The target is a plasmid stabilization protein from Verrucomicrobiota.

Target sequence: MKPYVFHREADEEFLEALRYYARISPELGGRFYDEMEKLLGDVRKAPLRYRVIRQPVRRHLSEIFPYALFYVDRPEDVWVLAVAHFRRKPLYWTHRLG

Starting antibody Fv, numbered sequentially along each chain: VH: QVQLQQSGAELVKPGASVKLSCKASGYDITDYMMYWVKQRPGQGLEWIGEIMPLVGLTNFNEKFKSKATLTVDKSSSTAYMQLSSLTSEDSAVYYCTRFTKRDYWGQGTLVTVSA VL: DIQMTQSPASLSVSVGETVTITCRASENIDDLLAWYQQKQGKSPQLLVYAADDLKDGVPSRFSGSGSGTQYSLKINSLQSEDFGSYYCQHFFELPYTFGGGTKLEIK

All structures and effects described here come from a structural model and remain unverified by experiment.

## Design 1: VH V55L, VL D52S

VH Val55 rests on the target's helical Ile24 and Leu28, and VL Asp52 forms a salt bridge with target Arg51. In this variant, predicted recognition is much poorer than for the starting design, which remains the current lead. No reliable binding pose emerges. Leucine may crowd the helix, and serine gives up a charge pair, but their effects cannot be separated.

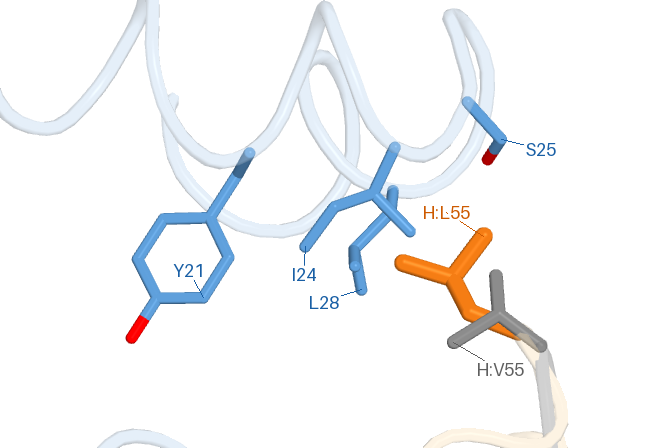
VH V55L overlaid on the earlier pose near target Ile24 and Leu28, with the old side chain gray, the new orange and the target blue. Throughout, dashed lines are the polar contacts of just the one model drawn; the text follows the consensus of the predictions, so the two can differ.

## Design 2: VL D30Y, D31W

VL Asp30 pairs with target Arg59 and touches Pro90, while VL Asp31 pairs with target Arg51. The computed annotation is strongly affinity-reducing. The model cannot place the binder convincingly, perhaps because bulky aromatics replace small acids facing a basic patch.

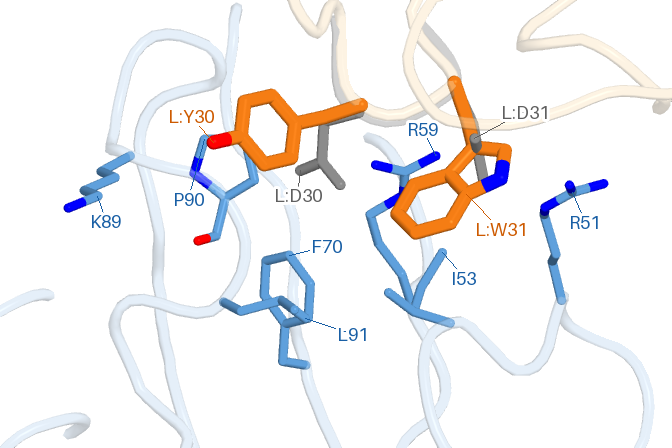
VL D30Y and D31W overlaid on the earlier pose near target Arg51, Arg59 and Pro90.

## Design 3: VH L54D, VL F91M

VH Leu54 lies against target Glu27, Leu28 and Arg31, and VL Phe91 against target Phe86. In simulations, this variant is predicted to bind far less favorably than the current lead. Its pose is uncertain. Aspartate puts a charge beside a leucine and an acid, and methionine removes an aromatic contact; either could be costly.

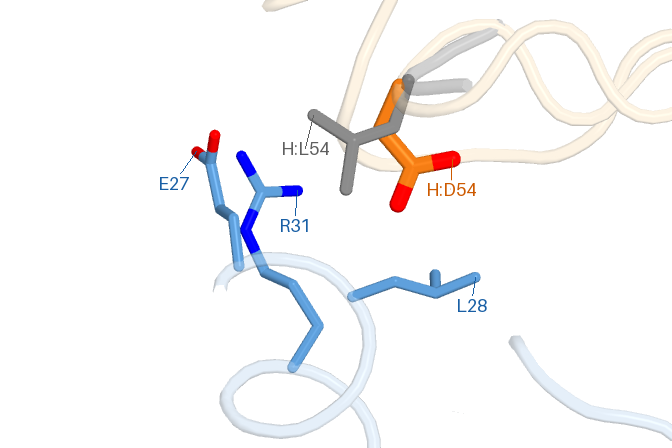
VH L54D overlaid on the earlier pose near target Glu27, Leu28 and Arg31.

## Design 4: VH D31F, M52F

VH Asp31 forms a salt bridge with target Arg31, and VH Met52 contacts target Leu28 and Phe65. With both mutations introduced, predicted affinity falls sharply. No dependable pose remains. The charge pair is no longer possible, and a rigid ring may fit poorly where flexible methionine sat.

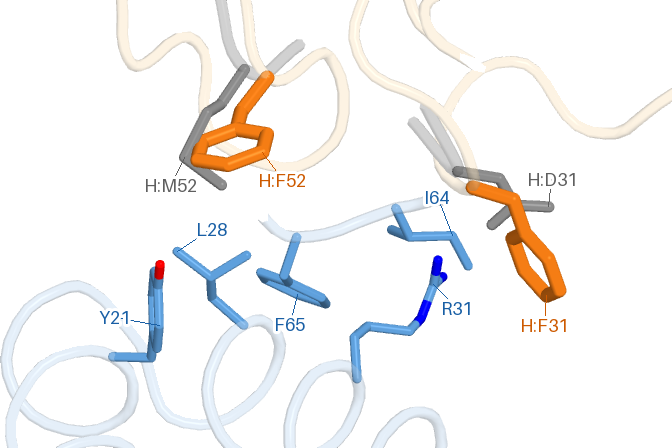
VH D31F and M52F near target Leu28, Arg31 and Phe65.

## Design 5: VH L54Y, F99M

VH Leu54 contacts the target helix, whereas VH Phe99 only grazes target Glu63. Modelled recognition is much poorer, and the binder finds no settled position. The contacts leave the cause open, though Phe99 might support the shape of CDR-H3.

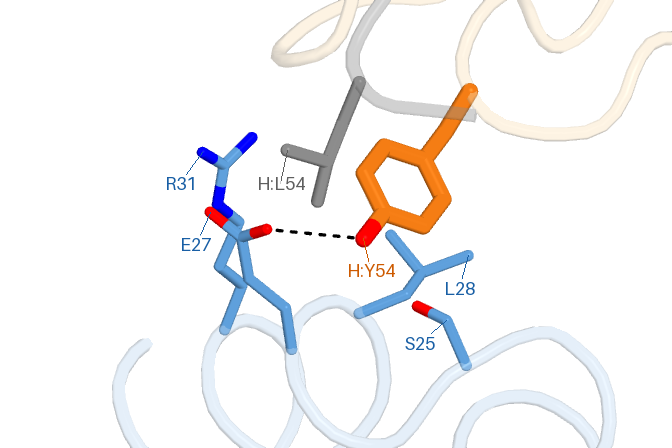
VH L54Y near target Glu27, Leu28 and Arg31.

## Design 6: VH D31L

This mutation alone replaces the acid paired with target Arg31. Its computed annotation is strongly affinity-reducing. VH Leu31 merely brushes target Arg31 and Ile64. Leucine is close to aspartate in size but uncharged, so the lost salt bridge is the likely cause.

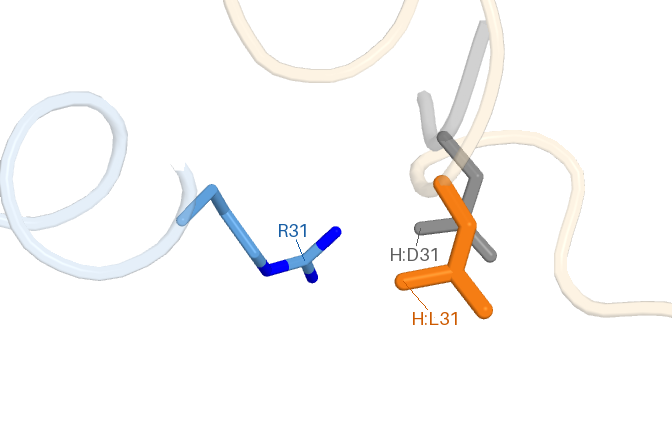
VH D31L beside target Arg31.

## Design 7: VH R102S

VH Arg102, in CDR-H3, forms a salt bridge with target Glu63. The variant is predicted to bind more favorably and becomes the current lead.

Serine makes no lasting target contact, but VH Thr100 gains hydrogen bonds to the backbone of target Ser62 and Glu63. Removing the long arginine may let the loop settle closer. A salt bridge, especially one exposed to water, does not always repay its cost.

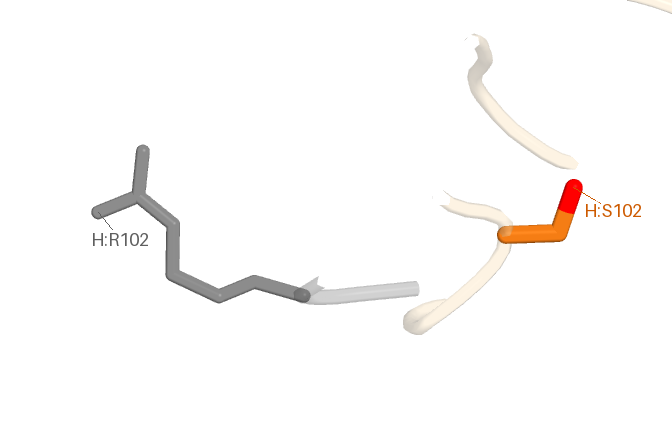
VH R102S, with the old binder overlaid on the new pose and no target residue near enough to draw.

## Design 8: VL L32I, F92Y

VL Leu32 contacts target Leu61 and Phe86. VL Phe92 lies against target Phe86, Arg87 and Pro90 and shares a backbone hydrogen bond with Arg87. With these mutations, expected affinity drops far below that of the current lead, and the pose becomes unreliable. Both changes look conservative, but isoleucine branches nearer the backbone and tyrosine adds a hydroxyl. This design cannot tell us which matters.

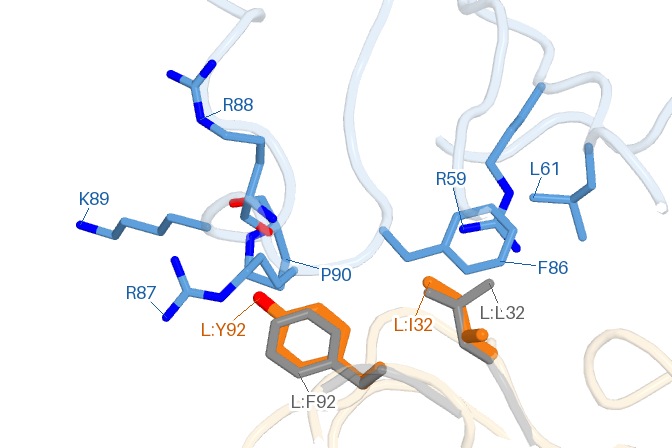
VL L32I and F92Y overlaid on the earlier pose near target Leu61, Phe86 and Arg87.

## Design 9: VH T100F, VL L32D

VH Thr100 hydrogen-bonds to the target backbone at Ser62 and Glu63 and touches Ile64, Phe65 and Phe86. VL Leu32 sits on target Leu61 and Phe86. Predicted recognition is much poorer, with no credible pose. Phenylalanine may be too large for its site, and aspartate brings a charge into a hydrophobic patch.

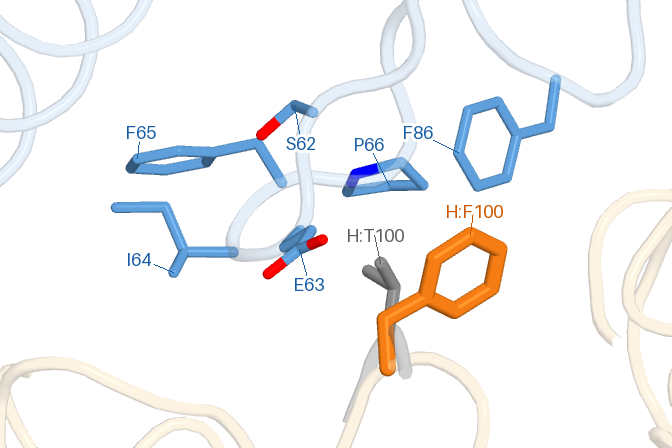
VH T100F overlaid on the earlier pose near target Ser62, Glu63 and Phe65.

## Design 10: VH L54K

Only the leucine facing target Glu27, Leu28 and Arg31 changes here. The computed annotation is strongly affinity-reducing, and the model gives no trustworthy pose. Lysine could in principle pair with Glu27, but it also approaches Arg31. Together with L54D, this suggests that the site prefers nonpolar packing to charge.

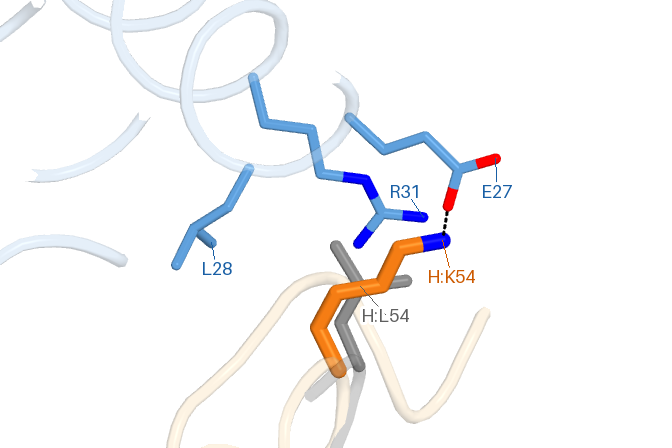
VH L54K near target Glu27, Leu28 and Arg31.

## Design 11: VL D30N, E93D

VL Asp30 makes a salt bridge and a backbone hydrogen bond with target Arg59 and touches Pro90. VL Glu93 forms a salt bridge with target Arg87. In the modelled complex, this variant is expected to bind more favorably, and it becomes the current lead, retaining VH R102S.

VL Asn30 keeps the hydrogen bond and the Pro90 contact, and VL Asp93 rests against target Arg87, but neither salt bridge survives. VH Thr100 loses its hydrogen bonds, while VH Lys101 gains one through its backbone to target Glu63. These contacts do not readily explain the gain.

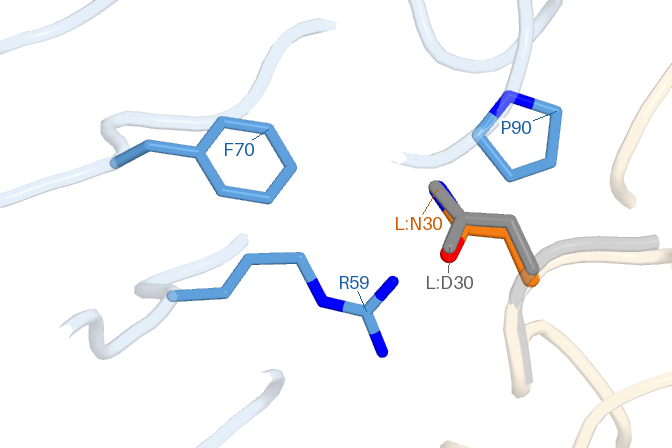
VL D30N near target Arg59 and Pro90.

## Design 12: VL A51V, F92Y

VL Ala51 hardly reaches target Arg51, and VL Phe92 lies on target Phe86, Arg87 and Pro90. With these mutations, predicted affinity rises, and both pass into the current lead.

VL Val51 now packs against target Arg51, and VL Tyr92 adds hydrogen bonds to the backbone of target Arg87 and Arg88. VL Asp31 gains contacts with target Ile53 and Arg59, and VL Tyr49 with target Leu61. Either mutation could underlie this apparently closer fit. Since F92Y is accommodated here, L32I becomes the likelier problem in design 8, although the backgrounds differ.

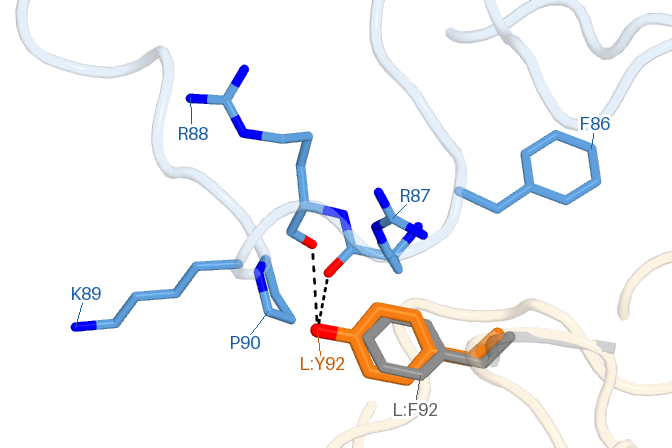
VL F92Y near target Phe86, Arg87, Arg88 and Pro90.

## Design 13: VH T100W, VL Y49L

VH Thr100 touches target Glu63, and the framework residue VL Tyr49 touches target Leu61. Modelled recognition is poorer than for the current lead. VH Trp100 contacts Leu61 instead of Glu63, VL Leu49 has no stable partner, and VL Asp31 loses target Ile53. The new tryptophan contact seems not to offset these losses.

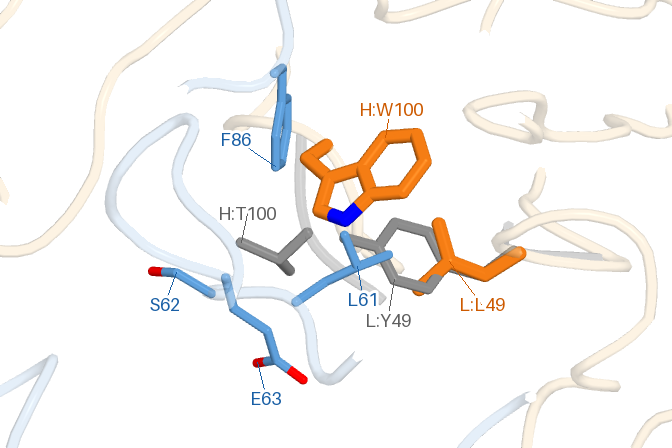
VH T100W and VL Y49L near target Leu61 and Glu63.

## Design 14: VL L32I, F91L

VL Leu32 and Phe91 both contact target Leu61 and Phe86, and Leu32 also reaches target Arg59. The computed annotation for the pair is strongly affinity-reducing.

VL Ile32 retains only Phe86, which VL Leu91 scarcely touches. VL Tyr92 loses its contact with target Pro90 and a hydrogen bond to Arg87, and VH Lys101 comes near the like-charged target Arg49. The hydrophobic patch probably needs matching shape as well as nonpolar chemistry.

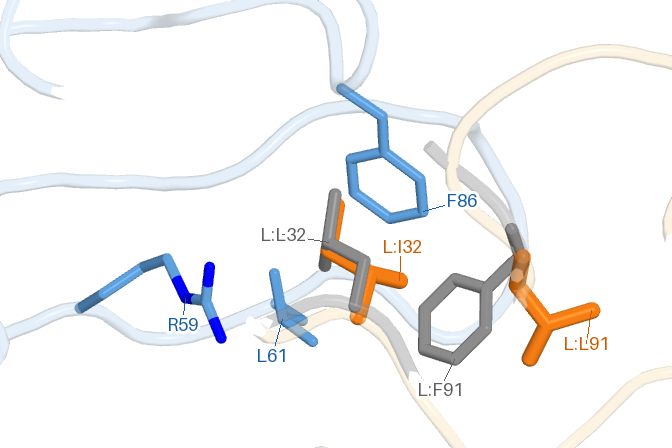
VL L32I and F91L near target Arg59, Leu61 and Phe86.

## Design 15: VH T100G, S102T

VH Thr100 contacts target Glu63, while VH Ser102 has no regular partner. In simulations, this variant is predicted to bind about as favorably as the current lead, which is kept. VH Gly100 nearly loses touch with Glu63, but VH Thr102 hydrogen-bonds to it. VL Asp52 packs against target Arg51, and VL Tyr92 loses a backbone bond to target Arg87. Gains and losses plausibly cancel.

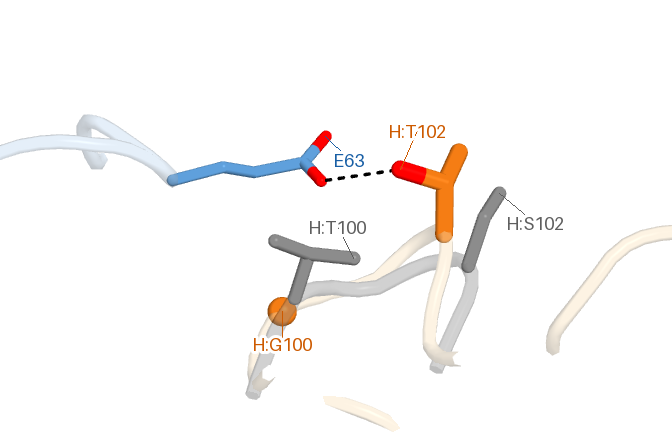
VH T100G and S102T beside target Glu63.

## Design 16: VH T30W, L54Y

VH Thr30 hydrogen-bonds to target Arg31, and VH Leu54 contacts target Glu27, Leu28 and Arg31. With these mutations, predicted affinity falls. VH Tyr54 keeps the same neighbors, but VH Trp30 only packs against Arg31. CDR-H3 gains polar contacts with target Ser62 and Glu63, while VL Tyr92 loses a backbone bond to target Arg87. The lost hydrogen bonds may explain the decline, though neither mutation is isolated.

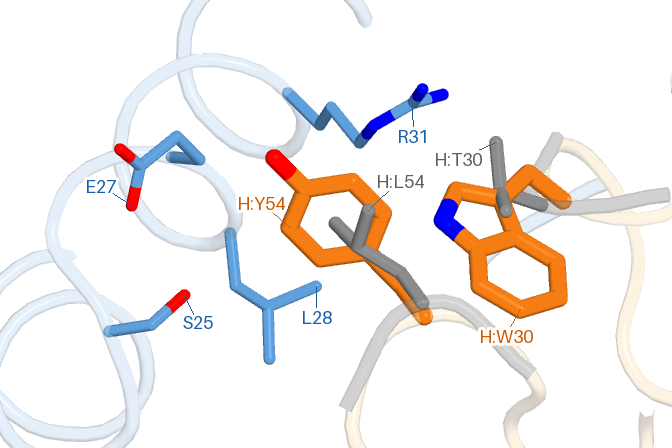
VH T30W and L54Y near target Glu27, Leu28 and Arg31.

## What the predictions favor

Design 12 is the best overall, carrying VH R102S and VL D30N, A51V, F92Y and E93D. Its interface is modelled with confidence, and it is predicted to bind far better than the starting design.

Final sequence: VH: QVQLQQSGAELVKPGASVKLSCKASGYDITDYMMYWVKQRPGQGLEWIGEIMPLVGLTNFNEKFKSKATLTVDKSSSTAYMQLSSLTSEDSAVYYCTRFTKSDYWGQGTLVTVSA VL: DIQMTQSPASLSVSVGETVTITCRASENINDLLAWYQQKQGKSPQLLVYAVDDLKDGVPSRFSGSGSGTQYSLKINSLQSEDFGSYYCQHFYDLPYTFGGGTKLEIK

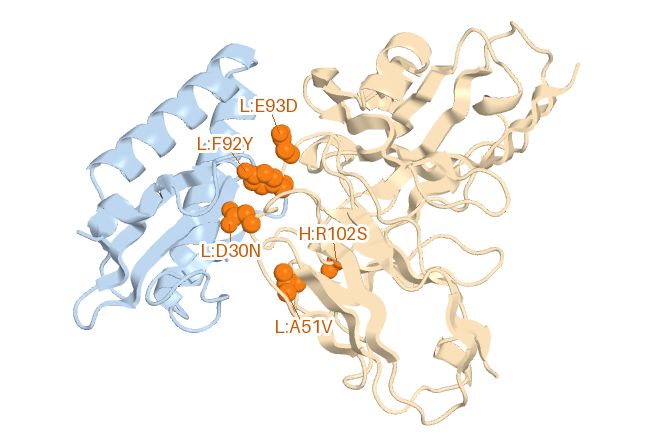
The final complex, with the target pale blue, the binder pale orange and the mutated side chains as orange spheres.

On the target helix, the predictions favor an acid at VH 31 and a small hydrogen-bonding residue at VH 30, both facing Arg31. Nonpolar VH Met52, Leu54 and Val55 cover the surface around target Leu28. The single mutations argue most directly for keeping the charge at VH 31 and avoiding lysine at VH 54. Near target Glu63, the model prefers a small polar residue to arginine at VH 102, and designs with aromatics at VH 100 fare worse.

The target's Leu61 and Phe86 patch appears to suit VL Leu32 and Phe91, supported by VL Tyr49. Target Arg51 is met by acids at VL 31 and 52 and by valine at VL 51. Neutral VL Asn30 suffices at target Arg59, and VL Tyr92 engages the backbone of the target's Arg87 loop, with VL Asp93 alongside. Most of these preferences rest on paired mutations and are tentative. Overall, the predictions favor modest changes that preserve hydrophobic shape, and disfavor replacing the small polar residues that face arginines with bulky rings.